# Nanobody changes against a Spiroplasma DUF3781 domain-containing protein

Target sequence: MSFYQKNEYNLSTHSYYRIKQRLNLNVSDLELRGKVNEIISRSTYSWETKKDLYIQSNINEIYFVIDKASKLIVTATKISYSKQLEILENEK

Starting nanobody (VHH): QVQLVETGGGLVQAGGSLRLSCAASGNISNININGWFRQAPGKQRELVAAISSGGNPDYADSVKGRFTISRDNTKGSVYLQMNSLKPEDTAVYYCAALYSIGPFTNRLYWGRGTQVTVSS

Structure prediction before any mutation:
């Protein structure tokens, strides 16, 4: 289990709907934080930039994007291998 | 240290084909993602194609259906087959490798590039 998988993350206000929709999760808003952190605890792949942490959900190729300073999940989105390389190439 | 060397660039007429190769020094089992980027004069470097260690490719829209990225795990080589070339494909092509150096630490390495010129 990685260091990042042992943390417990909060969700941004705007990320709740997006996370439920993109991960096809059928849980209440009260249950969502716990479900998301359970998924993160089982993740098999992650990478980072200076500002953000990208943790693969293993569901529909969706990544949780986490602001490292606040430990807040800011979105969940599909990130292709090509997009990952673009993000890393542009990071300064 | 890791070094990447591109070969196979050159001059080709529009509609033609080229095959680029990228050889990596070091332990090829630690490469998570290989990619090809290109940079035309006066433009920003742009992604062309990427492939995971599991063999799953991804392409920029501008090259999809014309270019094919592949990886030879036996030789540790990565290839870009470029078909139906257009003058707009003229650029310096760079290979890239995302190399794992620890469970949470990856490093992106770049080759020096190879020139591809497509004449009309």
């Amino acid at each position: 289990m990685s260091f990042y998988q042992k943390n417990e993350y909060n969700l941004s206000t705007h990320s709740y709907y997006r996370i439920k929709q993109r991960l096809n999760l059928n849980v209440s808003d009260l249950e969502l934080r716990g479900k998301v952190n359970e998924i993160i605890s089982r993740s098999t792949y992650s990478w980072e930039t200076k500002k953000d942490l990208y943790i693969q959900s293993n569901i529909n190729e969706i990544y949780f994007v986490i602001d490292k300073a606040s430990k807040l999940i800011v979105t969940a989105t599909k990130i292709s291998y090509s997009k990952q390389l673009e993000i890393l190439e542009n990071e300064k | 240290q890791v070094q990447l060397v591109e070969t196979g660039g050159g001059l080709v007429q529009a509609g033609g084909s080229l095959r680029l190769s990228c050889a990596a020094s070091g332990n090829i089992s630690n490469i998570n993602i290989n990619g090809w980027f290109r940079q035309a004069p006066g433009k920003q470097r742009e992604l062309v194609a990427a492939i995971s260690s599991g063999g799953n490719p991804d392409y920029a829209d501008s090259v999809k259906g014309r270019f094919t990225i592949s990886r030879d795990n036996t030789k540790g080589s990565v290839y870009l087959q470029m078909n139906s070339l257009k003058p707009e494909d003229t650029a310096v092509y760079y290979c890239a490798a995302l190399y794992s150096i620890g469970p949470f630490t990856n490093r992106l390495y770049w080759g020096r590039g190879t020139q591809v010129t497509v004449s009309s």

The target is a DUF3781 domain-containing protein from an unclassified Spiroplasma. The starting nanobody sits mainly on the helix running from target Y81 to E89, using all three CDRs and several framework residues.

Structures and binding changes are computational predictions, unconfirmed by measurement. Numbering is sequential along each chain rather than by an antibody scheme, and residues belong to the binder unless marked as the target's. Each mutant is made from and compared with the reference, the best design so far.

## I to L at position 33, D to S at position 58

I33 in CDR1 rests against target Y81, Q84 and L85, while D58 in CDR2 hydrogen-bonds to target S80 and S82. In silico, changing them to L and S should lower affinity, so the starting design remains the reference.

The mutant cannot be placed reliably on the target. Serine may be too short for the aspartate's bonds, but either change could be responsible.

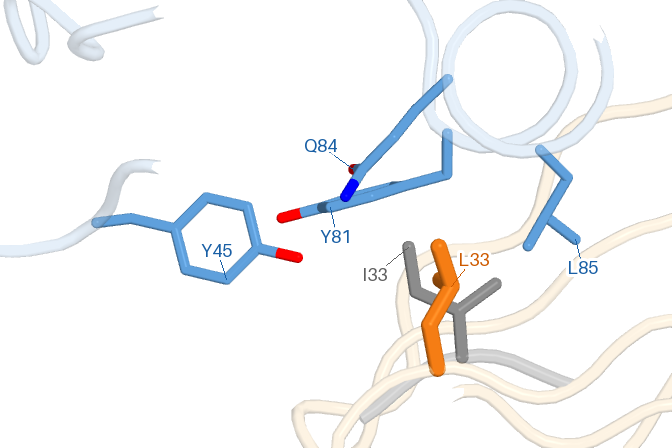
I to L at position 33, with the old side chain gray, the new one orange, and target Y45, Y81, Q84 and L85 blue. Throughout, dashed lines are the polar contacts of just the one model drawn; the discussion ignores those that don't recur across predictions.

## F to R at position 104, L to Y at position 108

In CDR3, F104 touches target S2, and L108 lies against target L88 and E89. Per the model, changing them to R and Y probably boosts affinity, and this mutant becomes the reference.

R104 hydrogen-bonds to the backbone of target I40, touches target T44 and bonds through its own backbone to target S46. Y108 keeps the leucine's contacts, reaches target L85 and hydrogen-bonds to target E89. Elsewhere, N32 meets target Y45, and D58 loses its bond to target S80. Both new side chains add hydrogen-bond donors, and either could explain the gain.

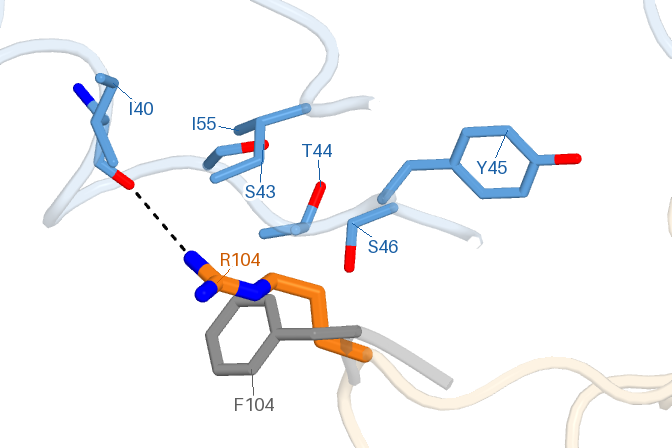
F to R at position 104 near target I40, T44 and S46, with the old binder laid onto the new pose.

## D to E at position 58

D58, here lengthened to E, touches and hydrogen-bonds to target S82. The mutant is predicted to bind more avidly than the reference and replaces it.

E58 bonds to both the side chain and backbone of target S82 and packs against target Y81. The extra methylene probably brings the carboxylate closer to the start of the helix, where exposed backbone amides welcome negative charge. R104 and N106 also gain backbone-to-backbone bonds with target S46.

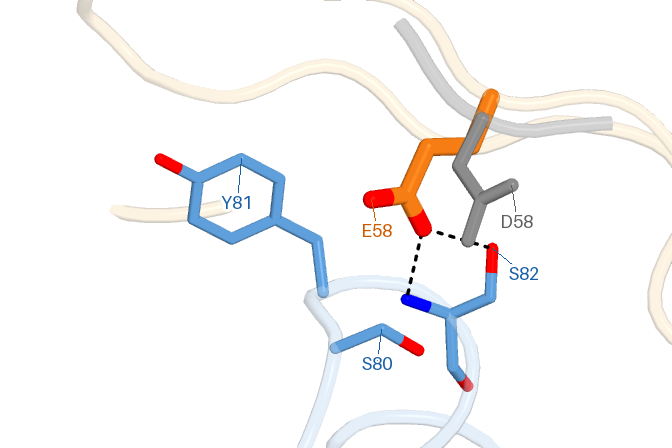
D to E at position 58 beside target S80, Y81 and S82.

## I to V at position 33

I33, here shortened to V, contacts target Y81, Q84 and L85. The change appears inconsequential for predicted binding and is not kept.

V33 retains target Y81 and L85 but no longer reaches target Q84, suggesting that this last contact contributes little.

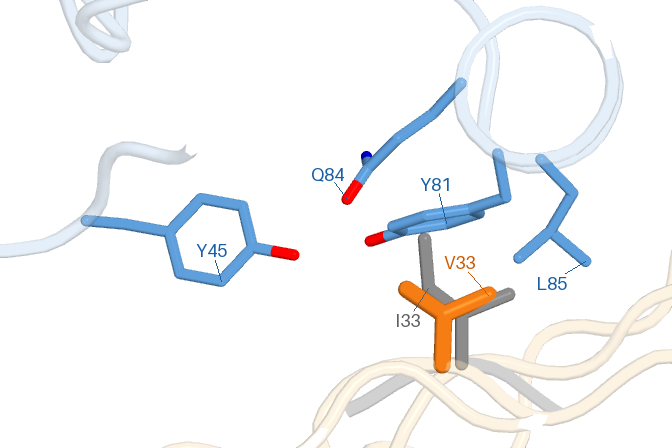
I to V at position 33 beside target Y81, Q84 and L85.

## N to G at position 32, T to L at position 105

N32 in CDR1 lies against target Y45, and T105 in CDR3 only grazes target S46. In silico, changing them to G and L should raise affinity. Both changes enter the reference.

G32 makes no stable contact, while L105 packs against target W47 and E48. Added nonpolar contact with this strand is a plausible cause, although the glycine's contribution cannot be separated.

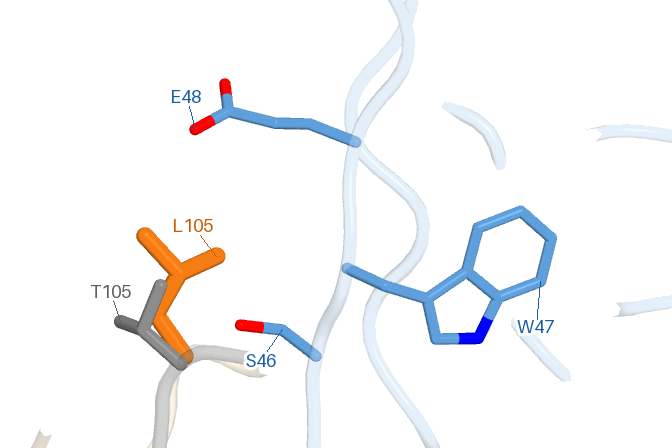
T to L at position 105 beside target S46, W47 and E48.

## R to G at position 104, N to H at position 106

R104 lies along target S43 to S46 and hydrogen-bonds to target I40 and S46. N106 touches target Y45 and bonds to the backbone of target S46. Per the model, changing them to G and H probably does not alter affinity, and the reference stands.

Both new residues keep their backbone pairing with target S46, and H106 still meets target Y45, though L105 loses its packing. The pairing may matter more than the arginine side chain, or histidine may offset its loss.

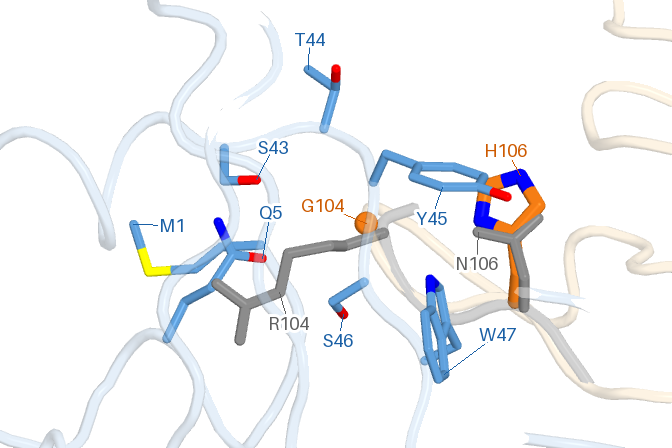
R to G at position 104 and N to H at position 106 along target S43 to W47.

## Y to L at position 108

Y108, here returned to L, covers target L85, L88 and E89 and hydrogen-bonds to the last. The mutant is predicted to bind far less avidly than the reference, so Y108 stays.

L108 reaches only target L88, and framework R45 loses contact with target E89. Tyrosine probably suits this mixed surface because its ring covers the leucines while its hydroxyl engages the glutamate.

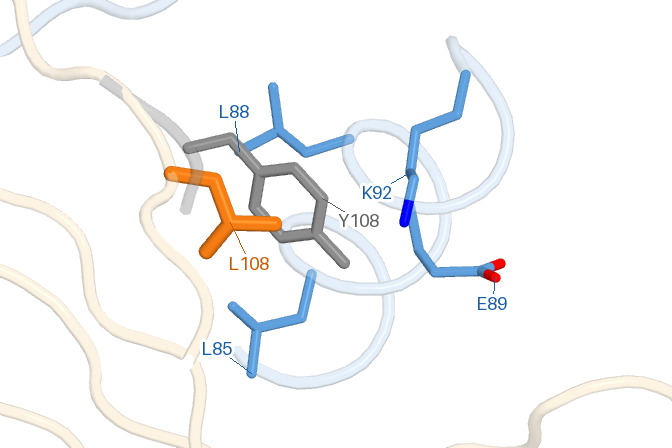
Y to L at position 108 beside target L85, L88, E89 and K92.

## E to P at position 58, R to K at position 104

E58 touches target Y81 and bonds to target S82, while R104 engages target I40 and S43 to S46. Changing them to P and K appears highly detrimental to predicted binding, and neither change is kept.

No dependable pose emerges. Proline removes the carboxylate and constrains the backbone, which may explain the loss, but lysine could contribute too.

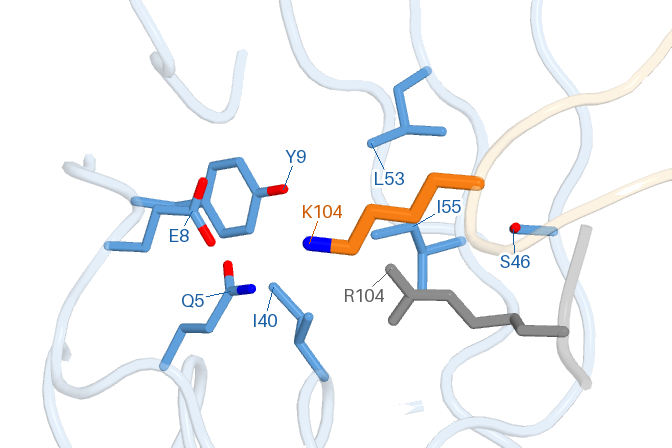
R to K at position 104 near target I40, S46 and I55, with the mutant laid onto the earlier pose.

## N to M at position 34

N34 in CDR1, here replaced by M, has only marginal contact with target L85. In silico, the change should lower affinity sharply, and it is dropped.

M34 is just as marginal, so its own contacts do not explain the result. L98 and L105 both lose target W47, hinting at an indirect disturbance of CDR3.

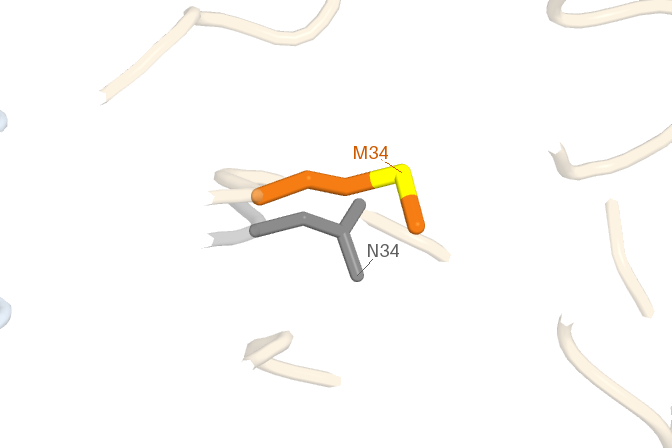
N to M at position 34, with no target residue close enough to be drawn.

## L to T at position 98

L98 in CDR3, here replaced by T, packs against target W47 and L88. Per the model, the change probably boosts affinity, and T98 joins the reference.

T98 trades those contacts for a hydrogen bond to target Y45. R104 now reaches target I55, I33 regains target Q84, and E58 bonds to the backbone of target Y81. A compact polar residue may satisfy the tyrosine while letting its neighbours settle.

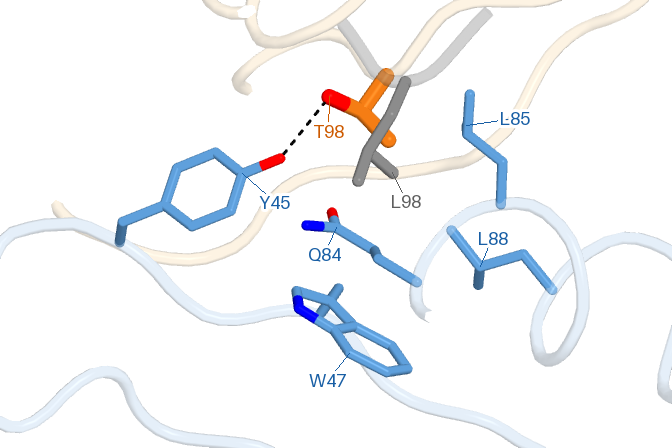
L to T at position 98 among target Y45, W47 and L88.

## A to V at position 50, R to W at position 104

A50 in CDR2 touches target Y81, and R104 contacts target I40, S43 to S46 and I55. The mutant with V and W is expected to bind far less avidly than the reference and is set aside.

V50 meets target S82 and L85 instead, while framework L47 loses target L85. W104 keeps the backbone pairing but gives up target I40 and I55 and reaches target S2. Extra bulk at either position may upset the fit.

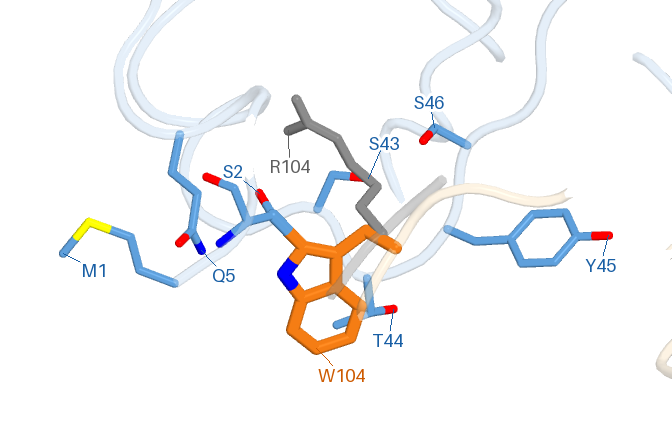
R to W at position 104 near target S2, T44 and S46.

## E to V at position 58, R to F at position 104

E58 hydrogen-bonds to target Y81 and S82, and R104 to the backbone of target I40. Changing them to V and F appears severely detrimental to modelled binding, so the reference is unchanged.

The pose is too uncertain to assign contacts. Neither new side chain can form those bonds, a possible cause that cannot be pinned on one position.

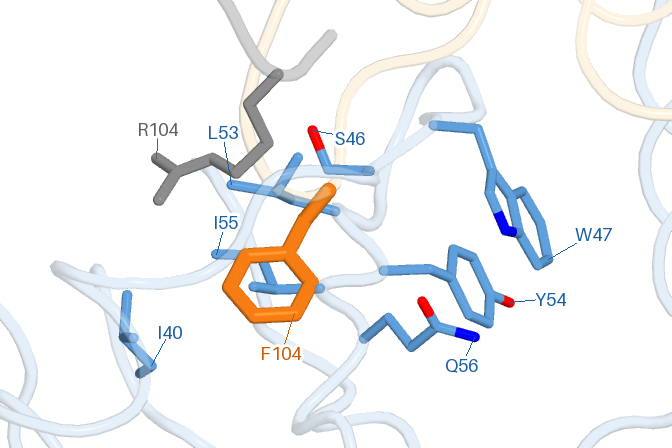
R to F at position 104 near target I40, S46 and I55, with the mutant laid onto the earlier pose.

## N to K at position 56, N to S at position 106

N56 in CDR2 just brushes target Y81, while N106 rests on target Y45 and pairs with the backbone of target S46. In silico, changing them to K and S should greatly lower affinity. Neither is carried forward.

K56 remains peripheral. S106 keeps the pairing but loses target Y45, as does T98. Weaker engagement of that tyrosine is a likely reason, though an effect of the lysine is not excluded.

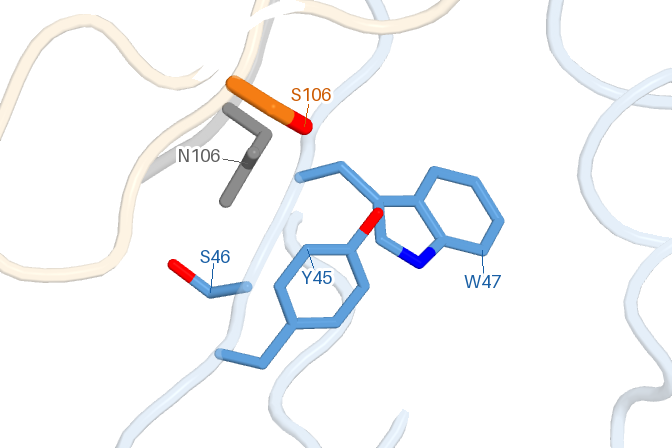
N to S at position 106 beside target Y45, S46 and W47.

## N to W at position 106

N106, which contacts target Y45 and S46, now changes alone to W. Per the model, this probably lowers affinity, and N106 stays.

W106 preserves both contacts and adds a hydrogen bond to the backbone of target T44. The contacts do not account for the loss; the large ring may be awkward for the loop to accommodate.

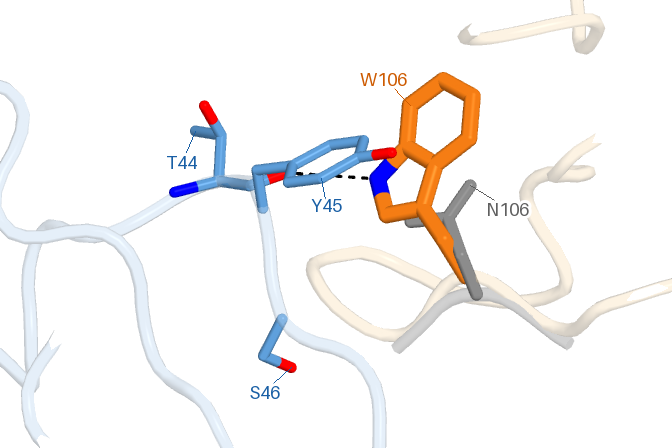
N to W at position 106 beside target T44, Y45 and S46.

## E to T at position 58

E58, here replaced by T, bonds to the backbone of target Y81 and S82 and to the serine's side chain. The mutant is predicted to bind less avidly than the reference and is not kept.

T58 still touches target Y81 but makes none of those bonds, probably because it is too short. A new backbone bond from N56 to target Y81 does not seem to compensate.

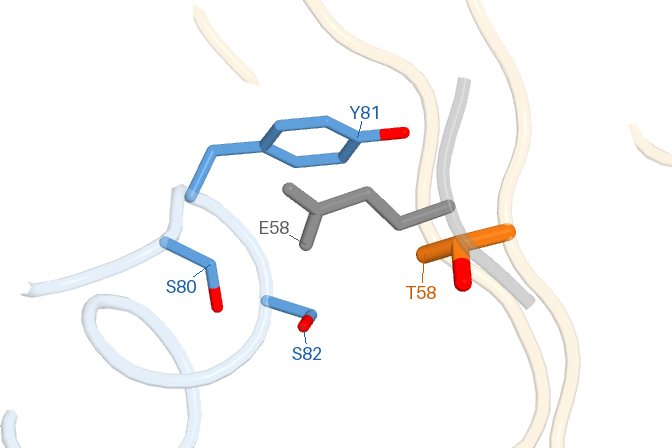
E to T at position 58 beside target S80, Y81 and S82.

## T to W at position 98

T98, here enlarged to W, hydrogen-bonds to target Y45. The change appears strongly detrimental to computed binding, so T98 remains.

W98 packs against target Y45, W47 and L88 without that bond, and R104 loses target I40, S43 and T44. The ring probably gains its local packing by displacing another part of CDR3.

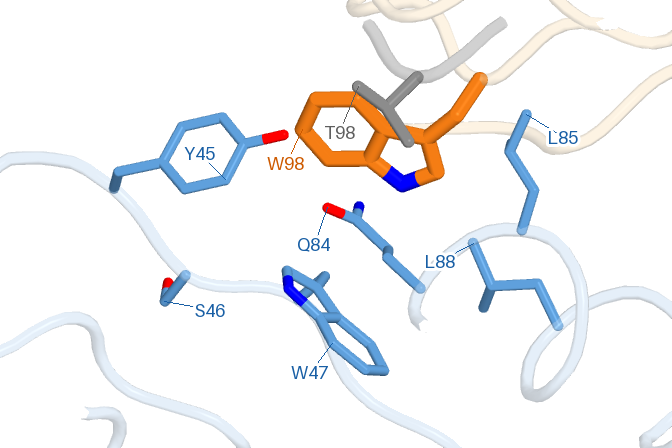
T to W at position 98 among target Y45, W47 and L88.

## E to L at position 58

E58, the hydrogen-bond partner of target Y81 and S82, changes to L. In silico, this should lower affinity substantially, and E58 is retained.

The nanobody adopts a different pose, with L58 against target L88. Leucine's side chain cannot accept hydrogen bonds, which suggests that the polar contacts at the start of the helix help orient the whole binder.

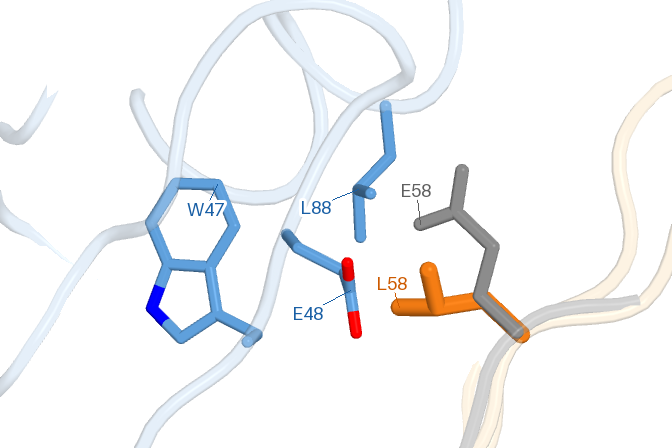
E to L at position 58 near target W47, E48 and L88, with the old binder laid onto the new pose.

## R to L at position 104, Y to W at position 108

R104 contacts target I40, S43 to S46 and I55, and Y108 contacts target L85, L88 and E89. Per the model, changing them to L and W probably lowers affinity by a wide margin. The reference stands.

No reliable binding geometry is found. The changes remove the guanidinium and hydroxyl that bond to target I40 and E89, but their separate effects are unknown.

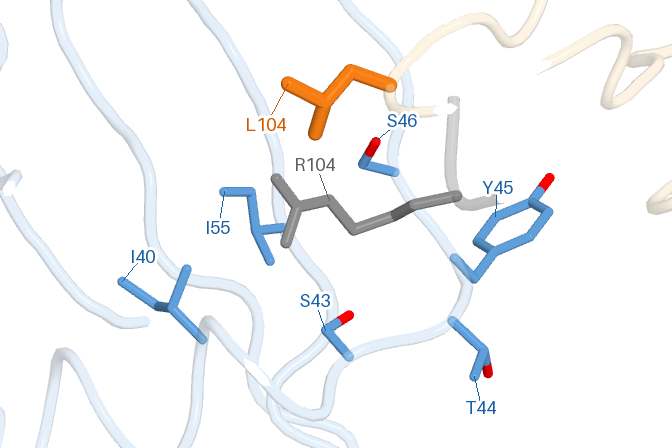
R to L at position 104 near target I40, T44 and I55, with the mutant laid onto the earlier pose.

## T to A at position 98

T98, bonded to target Y45, is trimmed to A. The mutant is expected to bind far less avidly than the reference and is discarded.

A98 only skims target Q84, L85 and L88, and R104 loses its bonds to target I40 and S46. Small size alone seems insufficient: the threonine hydroxyl probably helps hold CDR3 in position.

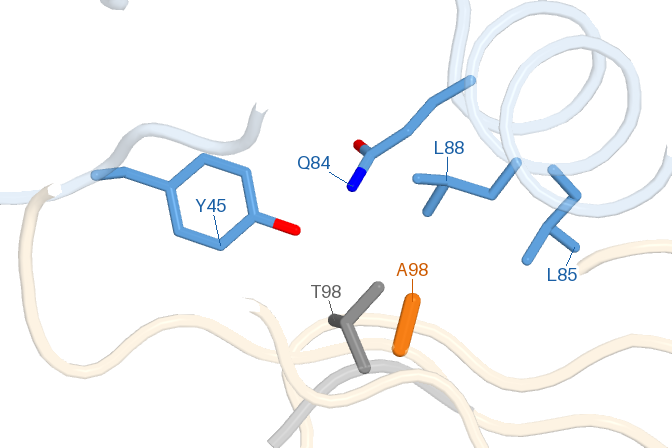
T to A at position 98 among target Y45, Q84, L85 and L88.

## The resulting design

The overall best design is the mutant that introduces L to T at position 98: QVQLVETGGGLVQAGGSLRLSCAASGNISNIGINGWFRQAPGKQRELVAAISSGGNPEYADSVKGRFTISRDNTKGSVYLQMNSLKPEDTAVYYCAATYSIGPRLNRYYWGRGTQVTVSS

It differs from the start by G32, E58, T98, R104, L105 and Y108. It is predicted to bind far better than the starting nanobody, and its interface is modelled with confidence.

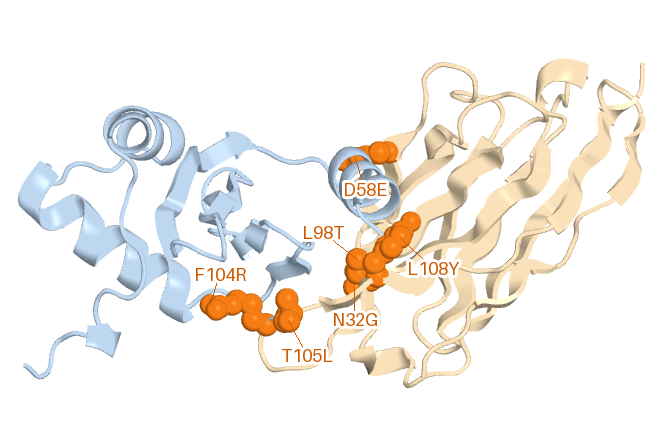
The final complex, with the target pale blue, the binder pale orange and the side chains that differ from the start as orange spheres.

## What this target wants from a binder

The predictions favor a binder that holds both the target helix from Y81 to E89 and the target loop and strand from S43 to E48. On the helix, position 58 does best with glutamate, a long hydrogen-bond acceptor, and position 108 with tyrosine, which combines packing with a bond to target E89. Position 33 accepts isoleucine or valine. F37, L47, A50 and S52 supply further packing, and framework R45 forms a salt bridge with target E89.

Along the strand, the favored arrangement pairs the backbones of positions 104 and 106 with target S46, while T98 and N106 engage target Y45. Arginine at 104 and leucine at 105 add contacts, but neither is tested alone, and glycine at 104 is tolerated alongside histidine at 106.

The predictions argue against short neutral or nonpolar residues at 58, tryptophan or alanine at 98, leucine at 108, methionine at 34 and tryptophan at 106. Added bulk is a poor trade when it costs the hydrogen bonds that appear to position the binder.